The target is a gamma-glutamylcyclotransferase family protein from an unclassified Rhizorhapis: MTDPDLLFVYGSLRRSSDHPMAATLASGADYVGTATTQGALYRIDWYPGLVRTDDPGSVVNGDLFHLHSPENLLPLLDDYEECTNRFPQPHEYRREVTMVRCNGMNLSAWAYYYNHPVTSDMTLIWHNV

The starting design is an 88-residue minibinder: SEFERVARRFSGLFRRLDPYDARLLYRRLEVFFSGDYPDPQEYGRISRLIRILKAKKPELRGALEELQRVVDRKFAEKRRRHAERRRQ

This is the structural model for those sequences.
Amino acid sequence: MTDPDLLFVYGSLRRSSDHPMAATLASGADYVGTATTQGALYRIDWYPGLVRTDDPGSVVNGDLFHLHSPENLLPLLDDYEECTNRFPQPHEYRREVTMVRCNGMNLSAWAYYYNHPVTSDMTLIWHNV
Amino acid sequence: SEFERVARRFSGLFRRLDPYDARLLYRRLEVFFSGDYPDPQEYGRISRLIRILKAKKPELRGALEELQRVVDRKFAEKRRRHAERRRQ
């Protein structure tokens, strides 16, 4: 089992974002297209978090990137998502392999999952585009 | 550095927080005060943590509210500077 060289993003790393890390991602990857993954998206104050859910009809929209050099780029993205050893555990996000639907295909990709408990002050985002 | 000044100003607060909370707050402030981009995620992470800590340690509310004001001013400064650069 090999780790994927695809990354699914749903927030500040998406292609339309003006965030500097989105530019870093775009410079180190090829854009594959829009994609979906099964899950739930919550708004945590000012930012989104992807959560696993048992509801098969719950889907999240995002962008899929093919990474030129995952070993060079993923450590930078991990630090941006606070999942490196300079942040205390449990980390707010965890990078996991997930299945995404893109261009009529099912593909394995990395995604950043929210890794803290979902609390009542977080709101479900029903329609992220 | 600006971060070093903020860290010194609030050193008493960090010493009175639980170790996990203190380290997390410190690192989030370090990231936030070291960059120029007005990142809503960085701001939101700090603001959310401050809100949780005020509930968890009410005796620290005054210091935590002071910290929130410092973070708010910095975020507004970042947003203003970012808007100016996009116009140029």

The site on the target combines acidic residues (Asp45, Glu81, Glu82, Glu92, Asp121), aromatic Trp46 and Tyr47, a loop from Asn85 to Pro90, and a patch around His19. All structures and outcomes here are computed, with no experimental check. Each round makes one or more swaps in the parent, the best design so far.

## Round 1: Asp39

Binder Asp39, in a loop, rests against target His19 and hydrogen-bonds to it. What does p.Asp39Met do to predicted binding?

It impairs it. Methionine only grazes His19, and although contacts shift elsewhere, losing aspartate's short polar link probably costs more than is gained.

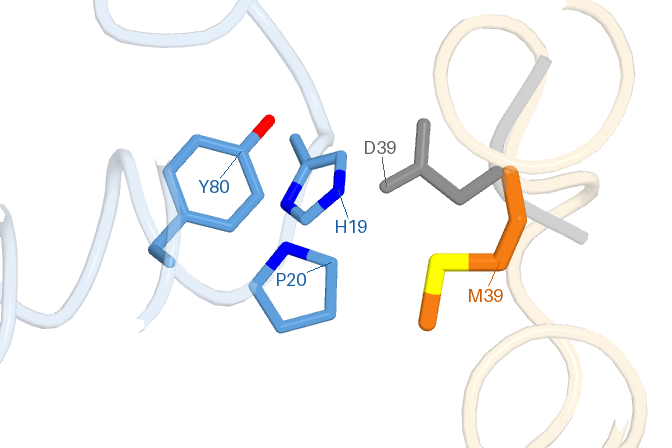
The p.Asp39Met swap, old side chain gray and new orange, with target His19, Pro20 and Tyr80 in blue. In every panel, a dashed line is a polar contact in that particular model; the text counts only contacts that most of the models share.

## Round 2: Arg48

Binder Arg48, on helix 3, touches target Ile44, hydrogen-bonds to Thr119 and forms a salt bridge with Asp121. Is p.Arg48Gln predicted to bind better?

No, far worse. No reliable binding arrangement emerges, suggesting that this acidic patch needs arginine's charge or reach.

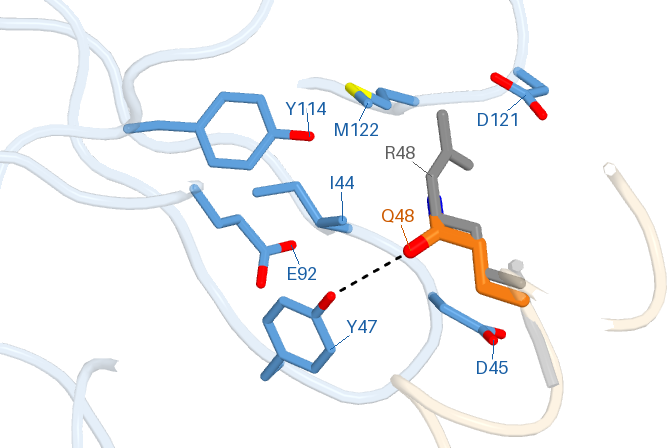
The p.Arg48Gln swap near target Ile44, Asp45 and Asp121.

## Round 3: Arg27

Binder Arg27, on helix 2, lies against target Phe87 and hydrogen-bonds to the backbone of target Arg86. Would p.Arg27Ala be expected to raise or lower binding?

Raise it, most likely, and this variant becomes the parent. Alanine keeps the Phe87 contact, while binder Val31 now meets target Arg86. A small side chain may let the helix settle closer to the loop.

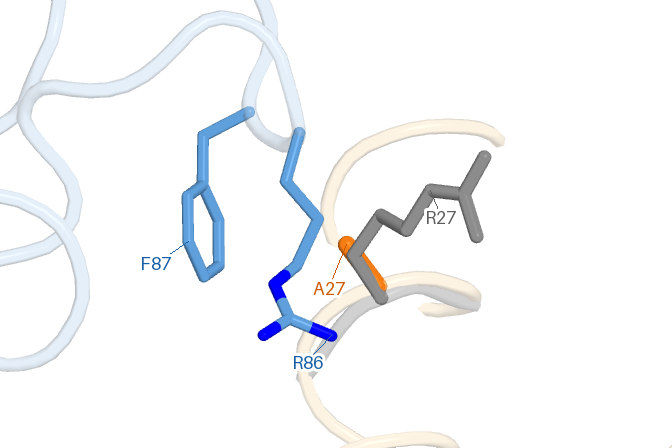
The p.Arg27Ala swap beside target Arg86 and Phe87.

## Round 4: Tyr43

Binder Tyr43, on helix 3, has no consistent target contact in this parent. Is p.Tyr43Phe at least as good?

Yes, it roughly matches the parent's predicted binding, but is not carried forward. Phenylalanine touches target Trp46, and the hydroxyl appears dispensable.

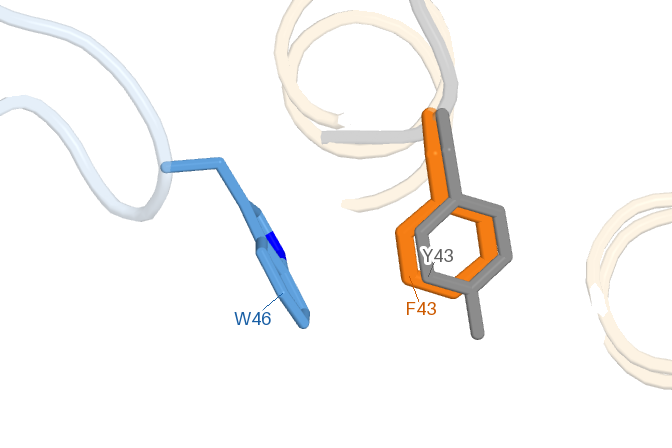
The p.Tyr43Phe swap beside target Trp46.

## Round 5: Arg23

Binder Arg23, on helix 2, contacts target Pro88 and hydrogen-bonds to the Asn85 backbone. How does p.Arg23His stack up against the parent?

Roughly level in predicted binding, so the parent stays. Histidine retains Pro88 and bonds to the backbone of target Arg86 instead, apparently an even trade.

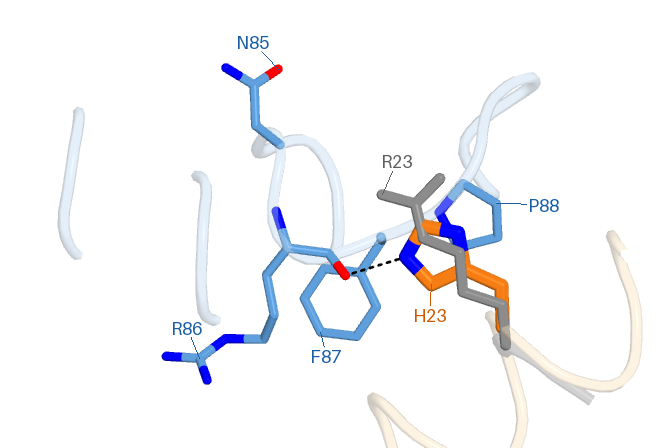
The p.Arg23His swap along target Asn85 to Pro88.

## Round 6: Val31, Tyr37, Gly44

Binder Val31 touches target Arg86, and binder Gly44, on helix 3, skims Trp46 and Tyr47. Binder loop residue Tyr37 bonds to target Asp18 and leans on His19 and Pro20. Before ordering p.Val31Phe, p.Tyr37Leu and p.Gly44Phe together, should one expect harm?

Yes, predicted binding suffers greatly. The variant finds no convincing placement. Crowding by the new rings or loss of tyrosine's contacts could be responsible.

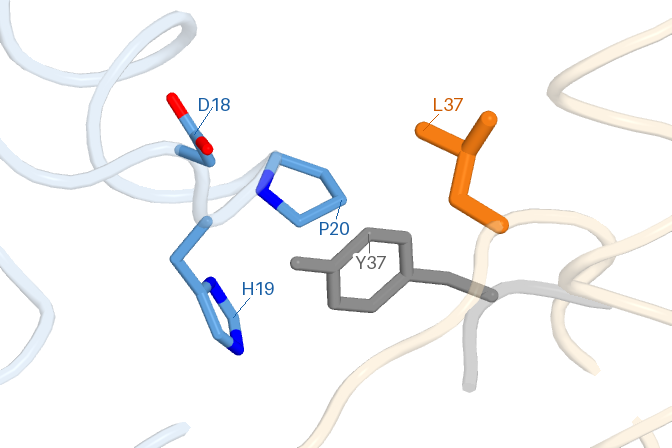
The p.Tyr37Leu swap near target Asp18, His19 and Pro20.

## Round 7: Arg23, Gln41, Gly44

Binder Arg23 holds target Asn85 and Pro88. On helix 3, Gln41 bonds to target Ser12 and touches Tyr47, which Gly44 only brushes. What do p.Arg23Val, p.Gln41Leu and p.Gly44Trp do to binding?

They are predicted to impair it. Valine keeps Pro88, leucine meets target Trp46 and Tyr80, and tryptophan covers Asp45 through Tyr47. The added packing may not repay the lost hydrogen bonds, including binder Tyr37's to target Asp18.

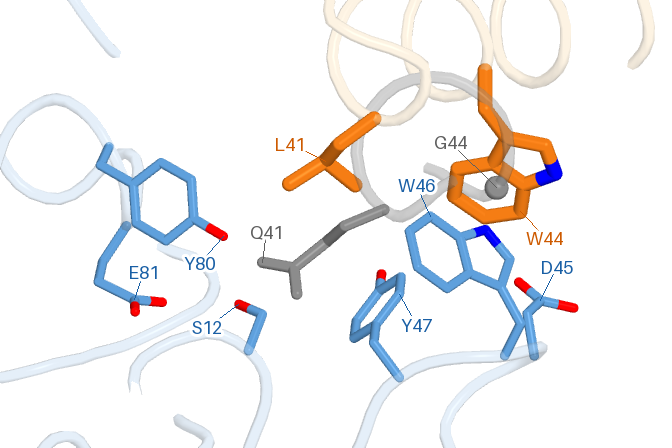
The p.Gln41Leu and p.Gly44Trp swaps near target Trp46, Tyr47 and Tyr80.

## Round 8: Tyr20, Arg45, Arg51

Binder Tyr20, on helix 2, lies along target Pro88 to Pro90. On helix 3, Arg45 pairs with target Glu81, Glu82 and Glu92, and Arg51 with Asp45 and Asp121. Are p.Tyr20Asp, p.Arg45Gln and p.Arg51Asn predicted to make a better binder?

No, a much worse one, whose position is uncertain. Lost ring packing and lost positive charge are both plausible causes.

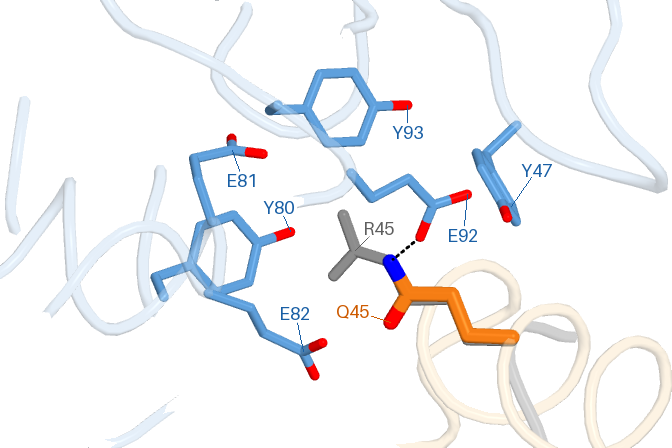
The p.Arg45Gln swap near target Glu81, Glu82 and Glu92.

## Round 9: Arg23, Asp39, Arg48

Binder Arg23 engages target Asn85 and Pro88, binder Asp39 engages His19, and binder Arg48 reaches Ile44, Asp45 and Asp121. Would p.Arg23Ser, p.Asp39Glu and p.Arg48Phe raise or lower expected binding?

Lower it sharply, leaving no dependable model of the complex. Removing Arg48 may be enough, as in round 2, though the other swaps could contribute.

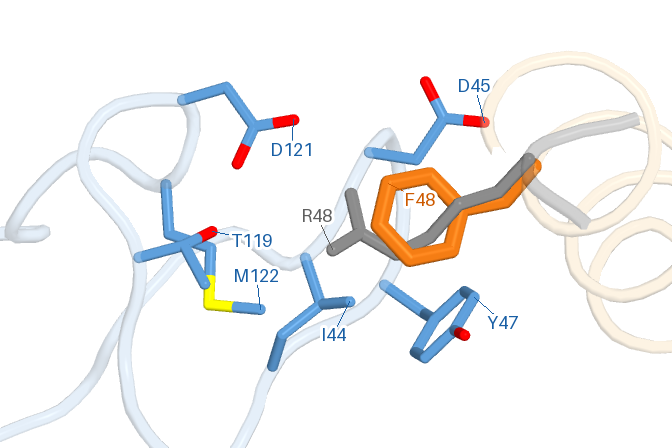
The p.Arg48Phe swap near target Ile44, Asp45 and Asp121.

## Round 10: Arg28, Arg45, Arg48

Binder Arg28, on helix 2, shares target Glu82 and Glu92 with binder Arg45, while Arg48 pairs with target Asp121. Does combining p.Arg28Lys, p.Arg45Leu and p.Arg48Glu clear the parent's bar?

No, predicted binding falls far short, and contacts cannot be assigned. Leucine cannot form salt bridges, and the acidic surface probably repels glutamate.

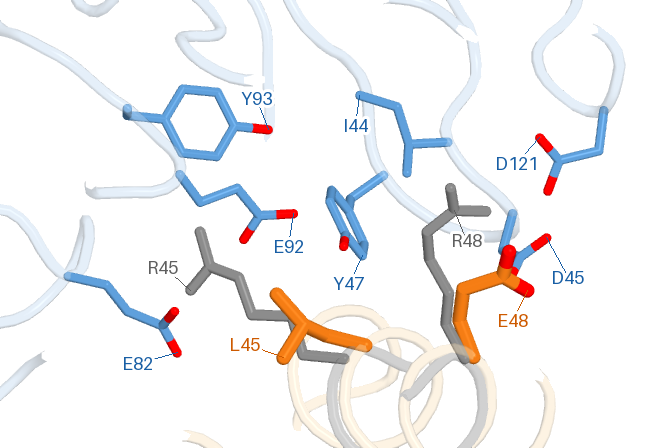
The p.Arg45Leu and p.Arg48Glu swaps, overlaid on the earlier pose, near target Asp45, Glu82 and Glu92.

## Round 11: Tyr37

Binder Tyr37 contacts target Asp18, His19 and Pro20. How does p.Tyr37Arg compare with the parent?

It falls behind in predicted binding. The binder sits differently, with the arginine against target Trp46, so the tyrosine ring may help set its orientation.

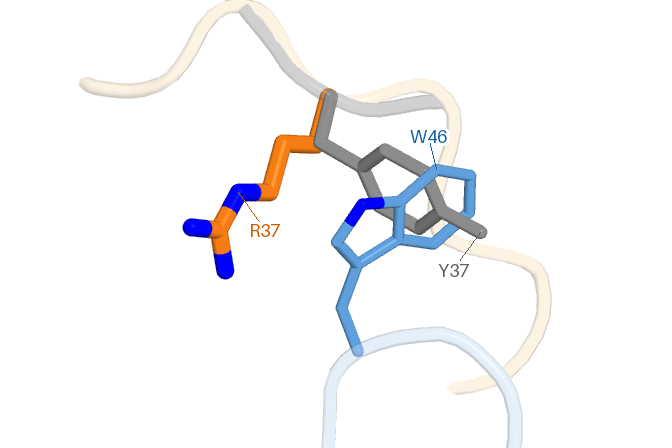
The p.Tyr37Arg swap beside target Trp46, with the old binder overlaid on the new pose.

## Round 12: Arg23, Gly44, Arg45

Binder Arg23 meets target Asn85 and Pro88, Gly44 sits by target Trp46 and Tyr47, and Arg45 engages the target's glutamates. Would p.Arg23Asp, p.Gly44Asn and p.Arg45Gly hurt binding?

Yes, severely in the prediction, with no clear docking position. The charge shift likely suits this acidic site poorly, and a new glycine may loosen helix 3.

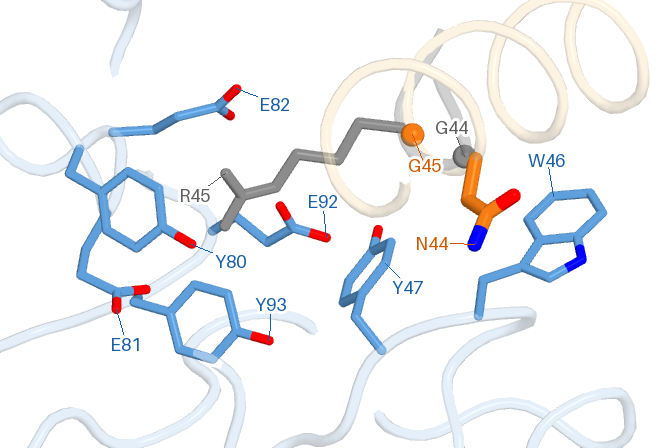
The p.Arg45Gly and p.Gly44Asn swaps, overlaid on the earlier pose, near target Trp46, Tyr47 and Glu82.

## Round 13: Gly44

Binder Gly44 makes only glancing contact with target Trp46 and Tyr47. What does p.Gly44Glu do to predicted binding?

It impairs it greatly, and no trustworthy interface appears. Glutamate may crowd the rings or be repelled by nearby target Asp45.

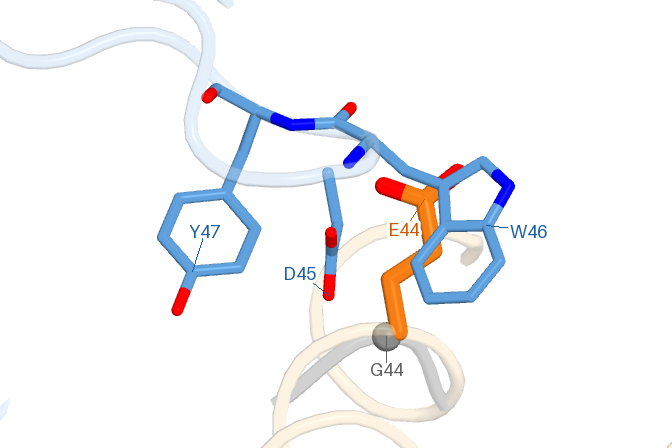
The p.Gly44Glu swap, overlaid on the earlier pose, beside target Asp45, Trp46 and Tyr47.

## Round 14: Arg28, Asp39, Arg45

Binder Arg28 and Arg45 pair with the target's glutamates, and binder Asp39 bonds to target His19. Is the variant with p.Arg28His, p.Asp39Gln and p.Arg45Lys predicted to bind better?

No, far worse, and its placement is unresolved. Lysine keeps its charge, whereas histidine is mostly neutral and glutamine may disturb the His19 link, but this round cannot separate their effects.

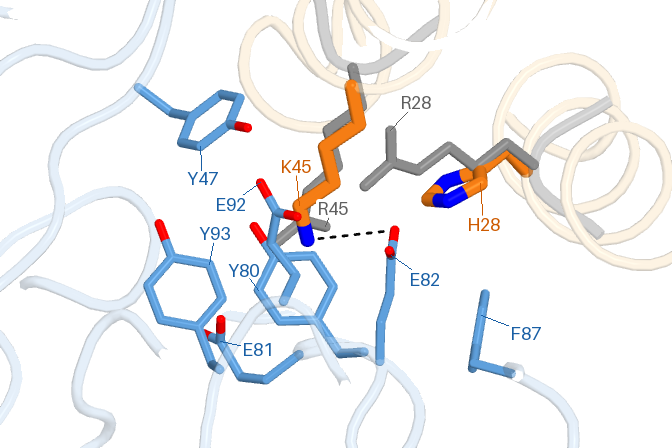
The p.Arg45Lys and p.Arg28His swaps near target Glu81, Glu82 and Glu92.

## Round 15: Tyr37, Gln41, Arg45

Binder Tyr37, Gln41 and Arg45 hydrogen-bond to target Asp18, Ser12 and the Tyr80 backbone, respectively. Would p.Tyr37Phe, p.Gln41Phe and p.Arg45Ile raise or lower modelled binding?

Lower it steeply, with no credible fit. These nonpolar side chains probably leave polar target groups, including the glutamates, without partners.

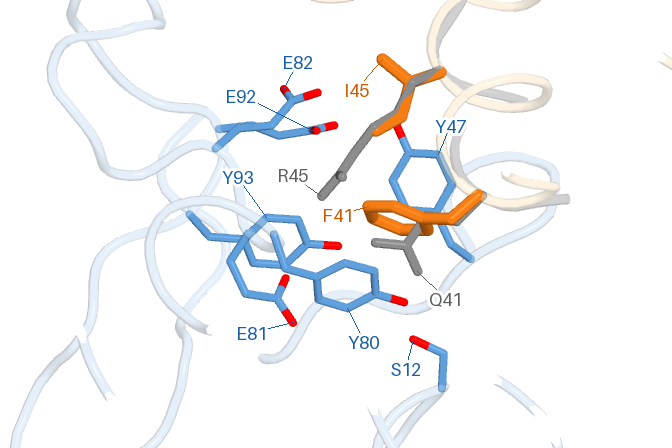
The p.Arg45Ile and p.Gln41Phe swaps, overlaid on the earlier pose, near target Ser12, Tyr80 and Glu82.

## Round 16: Arg45, His82, Arg86

Binder Arg45 contacts target Tyr47, Tyr80 and the glutamates. On binder helix 4, His82 has no lasting target contact and Arg86 pairs with target Asp18. Do p.Arg45Lys, p.His82Tyr and p.Arg86Gln together at least match the parent?

Yes, they surpass it in predicted binding, and all are kept. Lysine lies against target Trp46 and Tyr47 and pairs with Glu92, while neither new helix 4 residue steadily touches the target. Binder Glu30 gains a salt bridge to target Arg86, and Gln41 trades target Tyr47 for a bond to Tyr80. Binder Tyr37 loses Asp18 and His19. This rearrangement may explain the gain, but no single swap can be credited.

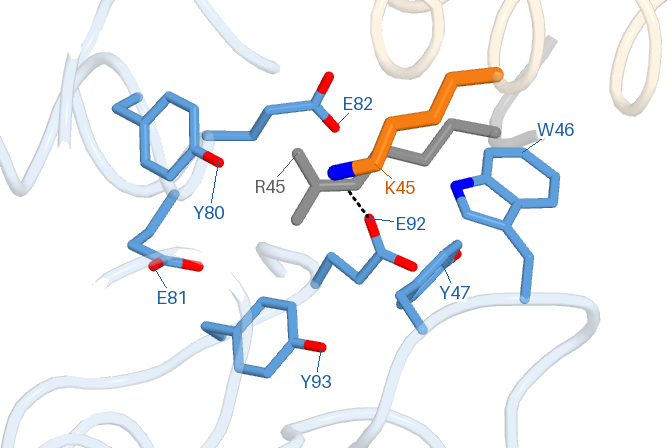
The p.Arg45Lys swap near target Trp46, Tyr47 and Glu92.

## What does this target want?

The best design carries p.Arg27Ala, p.Arg45Lys, p.His82Tyr and p.Arg86Gln, and is predicted to bind far better than the start: SEFERVARRFSGLFRRLDPYDARLLYARLEVFFSGDYPDPQEYGKISRLIRILKAKKPELRGALEELQRVVDRKFAEKRRRYAERQRQ

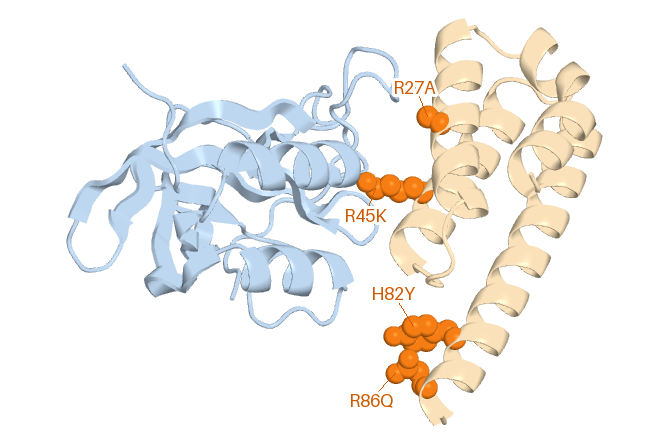
The final complex, target pale blue and binder pale orange, with side chains changed from the start as orange spheres.

The predictions favor positive side chains facing the target's acids: binder Arg28 at Glu82 and Glu92, Lys45 at Glu92, and Arg48 and Arg51 at Asp45. Of these positions, only 48 is tested alone.

Along the target's Asn85 to Pro90 loop, they favor a small alanine at binder position 27, amid packing from Tyr20, Leu24 and Val31. Position 23 accepts arginine or histidine, each bonding to the target backbone. Elsewhere, the favored binder keeps Tyr37 against target Pro20, Asp39 at His19, and polar Gln41 at Ser12 and Tyr80. Position 43 takes tyrosine or phenylalanine.

The predictions argue against stripping positive charge from helix 3, putting methionine at 39 or arginine at 37, and enlarging Gly44, although only glutamate is tried there alone. Bulky hydrophobic groups in place of polar contacts also fare poorly in the combinations tried.